Engineer: A greasy valine sits on a helix of this target, close to two arginines and a glutamine. The protein is the ribosome assembly RNA-binding protein YhbY from Gemmatimonadota, and the binder is a nanobody, numbered sequentially rather than by an antibody scheme.

Target: MTTSPTTGKERAQLRAEANRLTATVHVGHQGADDSAVRSLDDVLRTQELVKVSLSKNAETNPKELARQLAVSTRSEVVQVIGRTATFYRHNPKLKRKDGVRPRV

Starting nanobody: QVQLQESGGGLVEAGGSLRLSCLGSGLGSSVDVVGWFRQAPGKEREFVASIILSSGSTNYADSVKGRFTISRDNAKNTVYLQMSSLKPEDTAVYYCAGAEDEYGLVWGQGTQVTVSS

This is the structural model for those sequences.
Amino acid sequence: MTTSPTTGKERAQLRAEANRLTATVHVGHQGADDSAVRSLDDVLRTQELVKVSLSKNAETNPKELARQLAVSTRSEVVQVIGRTATFYRHNPKLKRKDGVRPRV
Amino acid sequence: QVQLQESGGGLVEAGGSLRLSCLGSGLGSSVDVVGWFRQAPGKEREFVASIILSSGSTNYADSVKGRFTISRDNAKNTVYLQMSSLKPEDTAVYYCAGAEDEYGLVWGQGTQVTVSS
Repeated sequence: MTTSPTTGKERAQLRAEANRLTATVHVGHQGADDSAVRSLDDVLRTQELVKVSLSKNAETNPKELARQLAVSTRSEVVQVIGRTATFYRHNPKLKRKDGVRPRV
Repeated sequence: QVQLQESGGGLVEAGGSLRLSCLGSGLGSSVDVVGWFRQAPGKEREFVASIILSSGSTNYADSVKGRFTISRDNAKNTVYLQMSSLKPEDTAVYYCAGAEDEYGLVWGQGTQVTVSS
């Protein structure tokens, strides 16, 4: 069983959209604990593109933390900028207004 | 690319133990984070545990904390899930998944764990 990753064109579109987002999920100093994973997963159920703020954590750099969160939520990392990370998870049940722009 | 293969599933009595293995040649190189997931009949696949292969840092779902331990053996390109104090609600197909750099998740085929009372 494998996932189908987004294309380079799709990723460019997602990054452009991510630049306009504000973070709506905060991941505390305990990193990708169950609370953080559930919070991100819950938002990903209704929004395909979600920006997350990451607390400073001496044990985990932002890129590694983002990949850990992506695995844990079955999502993809779109970009990591400073202490923010943006995640994408396709949800075929979402209507156009609730998801990111249609993929062509 | 990387292929992941789970093993170690089976039938076990409540209170018992099993160790699951996830083998993959790219673990610790092209795959830097590994997670275990499970899917019970009629339920969505849920997160169980994850490990960052470079640092060894781990995280667990609250429902398994204290009972399950994720670990790695870099020499064997293997990630383990040690399960103890098993309960009937732990019955599920268990999957390992790995994050490749920028290319999304790679999944194993799954291994069945059945906990009888």

Analyst: All structures and outcomes here are computed, not measured. The starting design covers that valine, target Val71, with Val33, Phe37 and Leu105, while its CDR2 hydrogen-bonds to target Glu64 and Gln68. Each mutant is compared with the reference, the best design so far.

Engineer: Do Asp32Ser, Thr58Ala and Leu105Pro together sacrifice binding strength?

Analyst: No, predicted strength improves, making this the reference. CDR1's Ser32 gives up a salt bridge to target Arg67, but CDR3's Asp101 forms one. Ala58 loses a faint touch on target Gln68, and Pro105 withdraws from target Val71 and Arg74. No single replacement can take the credit.

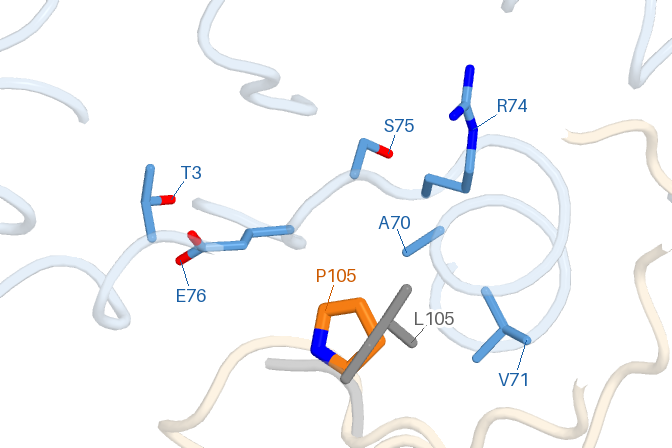
Leu105Pro near target Val71, Arg74 and Ser75, with the old side chain gray, the new one orange and target residues blue. In every panel, a dashed line is a polar contact in that particular model; the text counts only contacts that most of the models share.

Engineer: Does Asn59Tyr make a better or worse binder?

Analyst: A worse one, by prediction. In CDR2, the tyrosine reaches target Gln30 and Thr60 but loses asparagine's hydrogen bond to Gln68. Binder Phe37, Ile52 and Asp62 also lose contacts, suggesting that the ring displaces its surroundings.

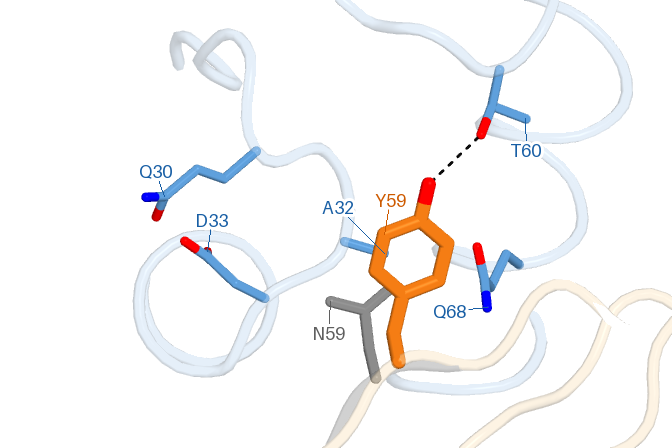
Asn59Tyr with target Gln30, Ala32, Thr60 and Gln68.

Engineer: In the model, do Val33Tyr, Asn59Phe and Asp101Gln tighten or loosen the complex?

Analyst: They loosen it greatly, leaving no reliable modelled placement. Rings may crowd the spots where Val33 meets the target helix and Asn59 meets target Ala32 and Asp33. Glutamine also lacks the charge that pairs with target Arg67.

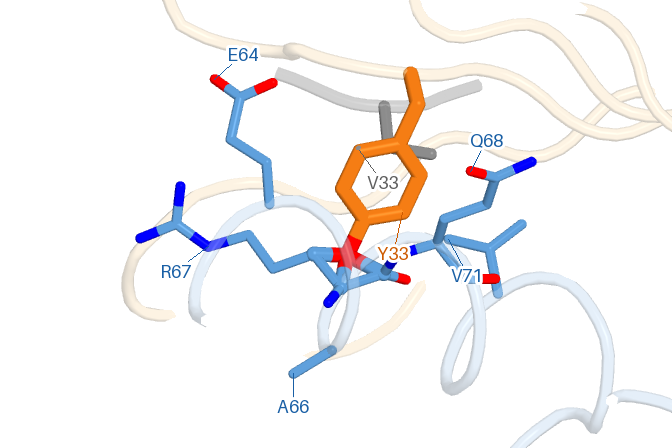
Val33Tyr with target Arg67, Gln68 and Val71.

Engineer: Categorise Ser50His: affinity-enhancing, reducing or neutral.

Analyst: Affinity-reducing, as predicted. This CDR2 histidine keeps serine's hydrogen bond to target Gln68 and adds bonds to Ala32 and Ser72, but binder Ser54 loses its bond to target Glu64. The extra bulk may shift the loop.

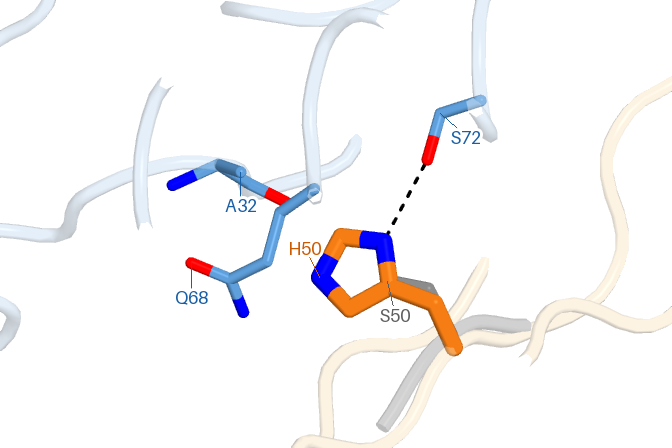
Ser50His with target Ala32, Gln68 and Ser72.

Engineer: Is binding preserved, improved or reduced following Tyr103Gly?

Analyst: Predicted binding improves, and this becomes the reference. The CDR3 tyrosine only grazes target Pro5, and glycine only grazes Glu76, but neighbouring binder Glu102 gains a salt bridge to target Arg11. Glycine probably lets the loop settle differently.

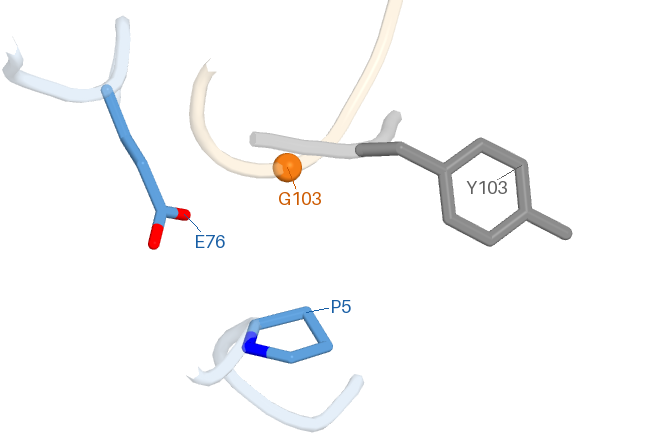
Tyr103Gly with target Pro5 and Glu76.

Engineer: Should I prioritize a mutant with Gly35Leu, Asn59Gln and Asp101Asn?

Analyst: No, predicted binding falls steeply, with no dependable pose. Gly35 lies just off target Val71, perhaps leaving no room for leucine. Glutamine lengthens the side chain against target Ala32 and Asp33, and Asn101 removes the charge facing target Arg67. Any could be responsible.

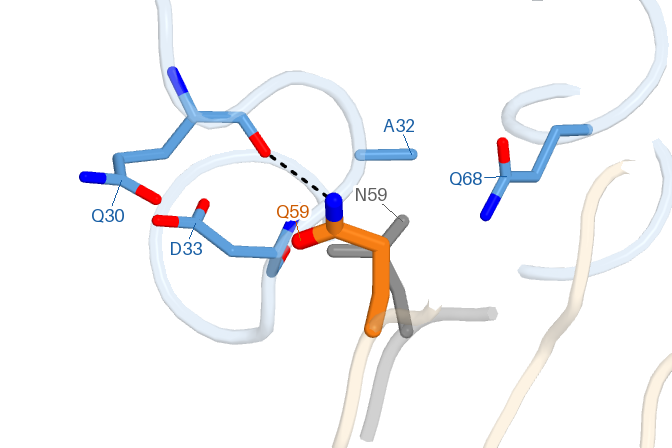
Asn59Gln with target Ala32, Asp33 and Gln68.

Engineer: Do Ser32Gln, Gly35Ile and Pro105Ser sacrifice strength?

Analyst: Yes, heavily, and the prediction cannot settle on a complex. Ser32 hardly meets target Arg67, whereas Pro105 now rests against Arg74. Filling the space at binder position 35 is again a suspect, though it is not isolated.

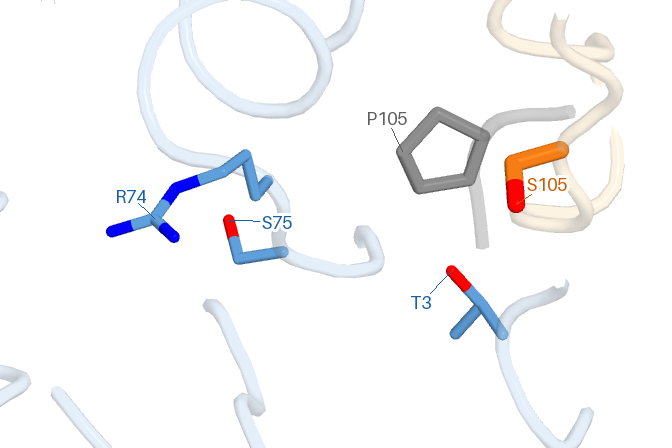
Pro105Ser laid onto the earlier design's pose, with target Thr3, Arg74 and Ser75.

Engineer: Is the binder better or worse with Glu102Asp, Gly104Pro and Pro105Leu?

Analyst: Worse, in the prediction. Pro104 picks up target Pro5 and Leu105 adds Val71, but the shorter Asp102 loses the salt bridge to target Arg11. Binder Asn59 also leaves target Asp33. The added packing apparently fails to compensate.

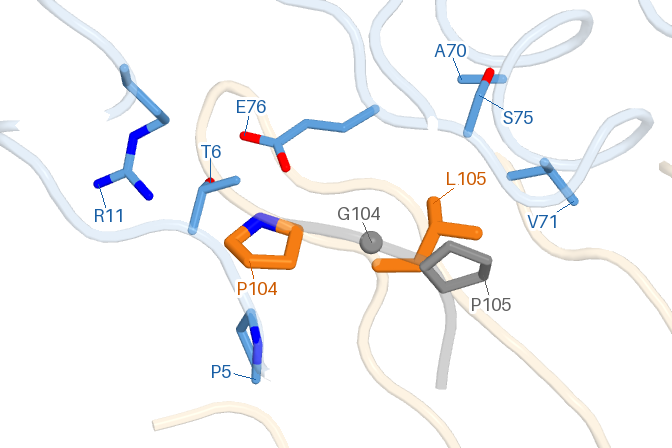
Pro105Leu and Gly104Pro with target Pro5, Val71 and Ser75.

Engineer: Do Val33Ala, Glu100Arg and Glu102Asp tighten or loosen the modelled complex?

Analyst: They tighten it, giving a new reference. Ala33 lets go of target Val71 but keeps Arg67 and Gln68. Where Glu100 has no stable partner, Arg100 hydrogen-bonds to the backbone of target Thr3 and lies against Pro5. Asp102 trades the bridge to target Arg11 for a backbone bond with Thr6, so that bridge is dispensable here. Binder Ser50 and Ser57 gain bonds to the helix, perhaps because alanine allows closer seating.

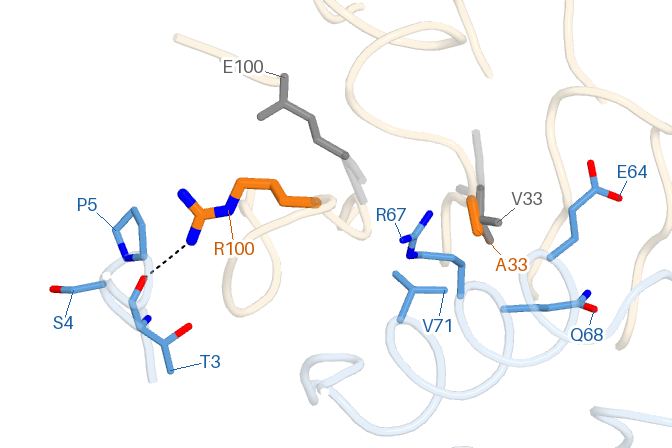
Val33Ala and Glu100Arg with target Thr3, Pro5, Arg67, Gln68 and Val71.

Engineer: How would you categorise Ala97Glu?

Analyst: Affinity-reducing in the model. At the base of CDR3, glutamate presses on target Val71, which alanine only brushes, and a charge probably suits that nonpolar spot poorly. Binder Arg100 loses its bond to target Thr3, and Pro105 leaves target Arg74.

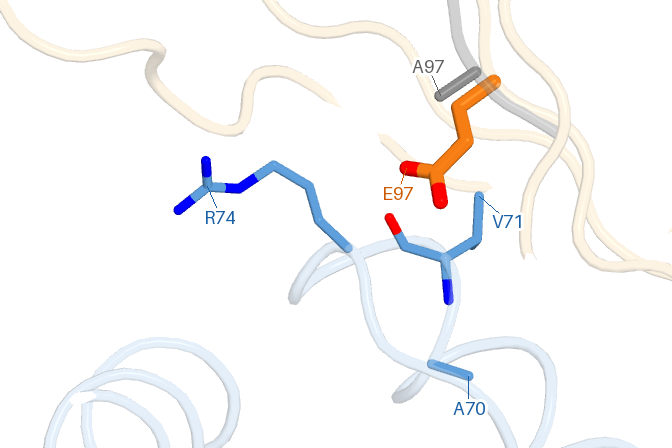
Ala97Glu with target Ala70, Val71 and Arg74.

Engineer: Do Ser32Gln, Ala33His and Ile51Ser preserve, improve or reduce binding?

Analyst: They sharply reduce predicted binding, and no trustworthy pose emerges. Ser32 and CDR2's Ile51 make only marginal contact, while Ala33 sits against target Arg67 and Gln68. Histidine may be too large there, and losing isoleucine could weaken the nanobody's core.

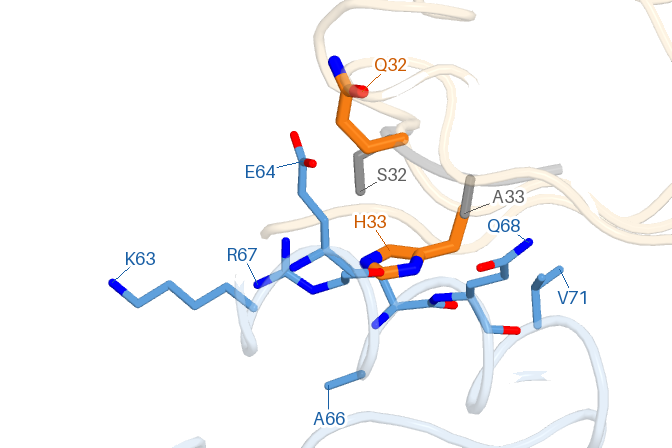
Ala33His and Ser32Gln laid onto the earlier design's pose, with target Glu64, Arg67 and Gln68.

Engineer: Should I prioritize Ser57Asp with Ala58Thr and Pro105Phe?

Analyst: No, expected binding drops a long way. Asp57 loses serine's backbone bond to target Gln68, while Thr58 stays peripheral. Phe105 spreads across target Ala70, Val71, Arg74 and Ser75, yet binder Arg100 loses its bond to Thr3. A broader footprint need not mean a better fit.

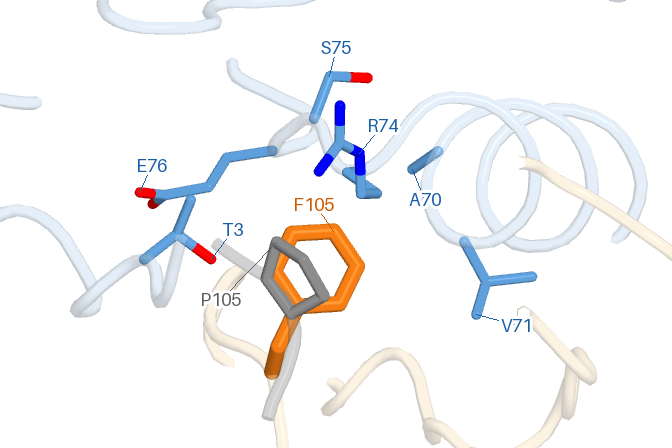
Pro105Phe with target Ala70, Val71, Arg74 and Ser75.

Engineer: Is strength sacrificed by Ala33Tyr, Arg100Lys and Asp102Asn?

Analyst: Yes, much predicted strength goes, along with any credible pose. A ring at binder position 33 again accompanies a collapse. The other replacements may also disturb CDR3's bonds to target Thr3 and Thr6.

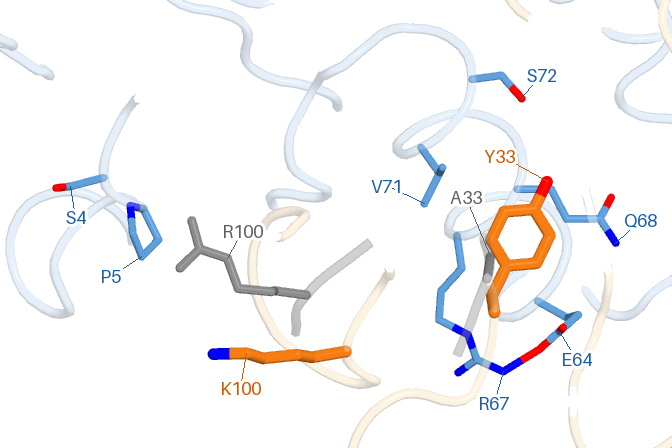
Ala33Tyr and Arg100Lys with target Pro5, Arg67 and Gln68.

Engineer: Does Gly104Pro alone give a better or worse binder?

Analyst: A better predicted binder, and it becomes the reference. Glycine only skims the target, whereas proline rests on its Thr3, and binder Pro105 gains target Val71. Adjacent prolines may stiffen CDR3 in a useful shape. The earlier mutant containing Pro104 has different neighbours, including Leu105, so context seems to matter.

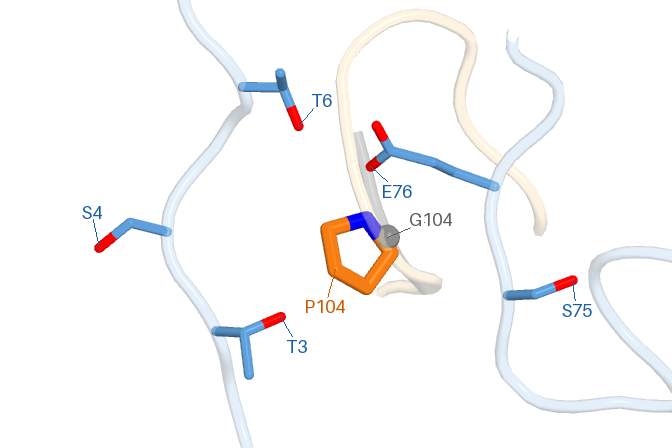
Gly104Pro with target Thr3, Ser75 and Glu76.

Engineer: Do Ser50Asp, Gly98Arg and Asp102Asn tighten or loosen the modelled complex?

Analyst: They loosen it so much that its arrangement is uncertain. Aspartate cannot donate a hydrogen bond as Ser50 can to target Gln68 or Ser72, and arginine brings bulk and charge where Gly98 skirts target Val71. Asn102 alters the residue bonded to target Thr6. Their effects cannot be separated.

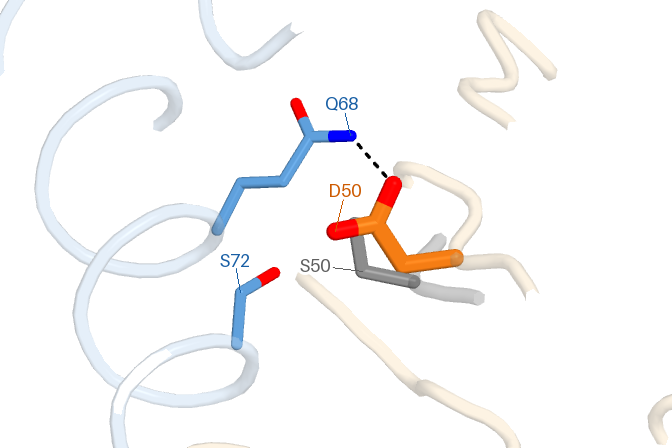
Ser50Asp with target Gln68 and Ser72.

Engineer: Which category fits Pro105Asp?

Analyst: Strongly affinity-reducing, by prediction. Despite nearby target Arg74, aspartate forms no salt bridge and loses proline's packing there and on Val71. Binder Arg100, Asp102 and Pro104 also lose their holds on target Thr3 and Thr6, suggesting that proline supports the whole loop.

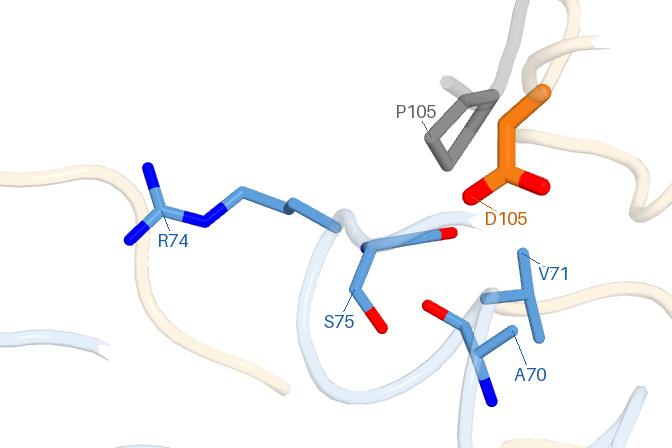
Pro105Asp with target Val71, Arg74 and Ser75.

Engineer: Which design is best overall?

Analyst: The reference carrying Asp32Ser, Val33Ala, Thr58Ala, Glu100Arg, Glu102Asp, Tyr103Gly, Gly104Pro and Leu105Pro. It is predicted to bind far better than the start, with a confidently modelled interface.

Final nanobody: QVQLQESGGGLVEAGGSLRLSCLGSGLGSSVSAVGWFRQAPGKEREFVASIILSSGSANYADSVKGRFTISRDNAKNTVYLQMSSLKPEDTAVYYCAGARDDGPPVWGQGTQVTVSS

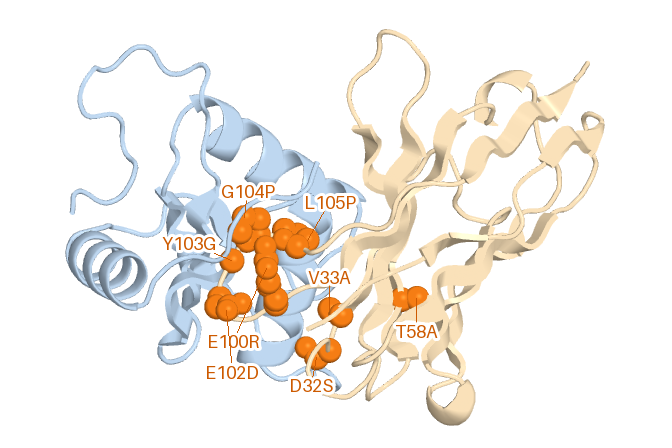
The final complex, with the target pale blue, the binder pale orange and side chains that differ from the start as orange spheres.

Engineer: What does this target want from a binder?

Analyst: The predictions favor nonpolar cover for target Val71 and Arg74, supplied by binder Phe37 and Pro105, with Phe47 and Trp107 alongside. They favor small polar CDR2 residues: Ser50, Ser54 and Ser57 bond to the helix bearing target Glu64, Gln68 and Ser72, while Asn59 fits against target Ala32 and Asp33. Binder Asp101 and Glu44 pair with target Arg67 and Arg45 respectively.

In CDR3, they favor flexible Gly103 ahead of two prolines, with Arg100, Asp102 and Pro104 holding the target's N-terminal stretch. They disfavor rings at binder positions 50 and 59, and acids at 97 and 105 beside target Val71. Keeping binder positions 33, 35 and 98 small also looks prudent, though that evidence comes only from combined replacements.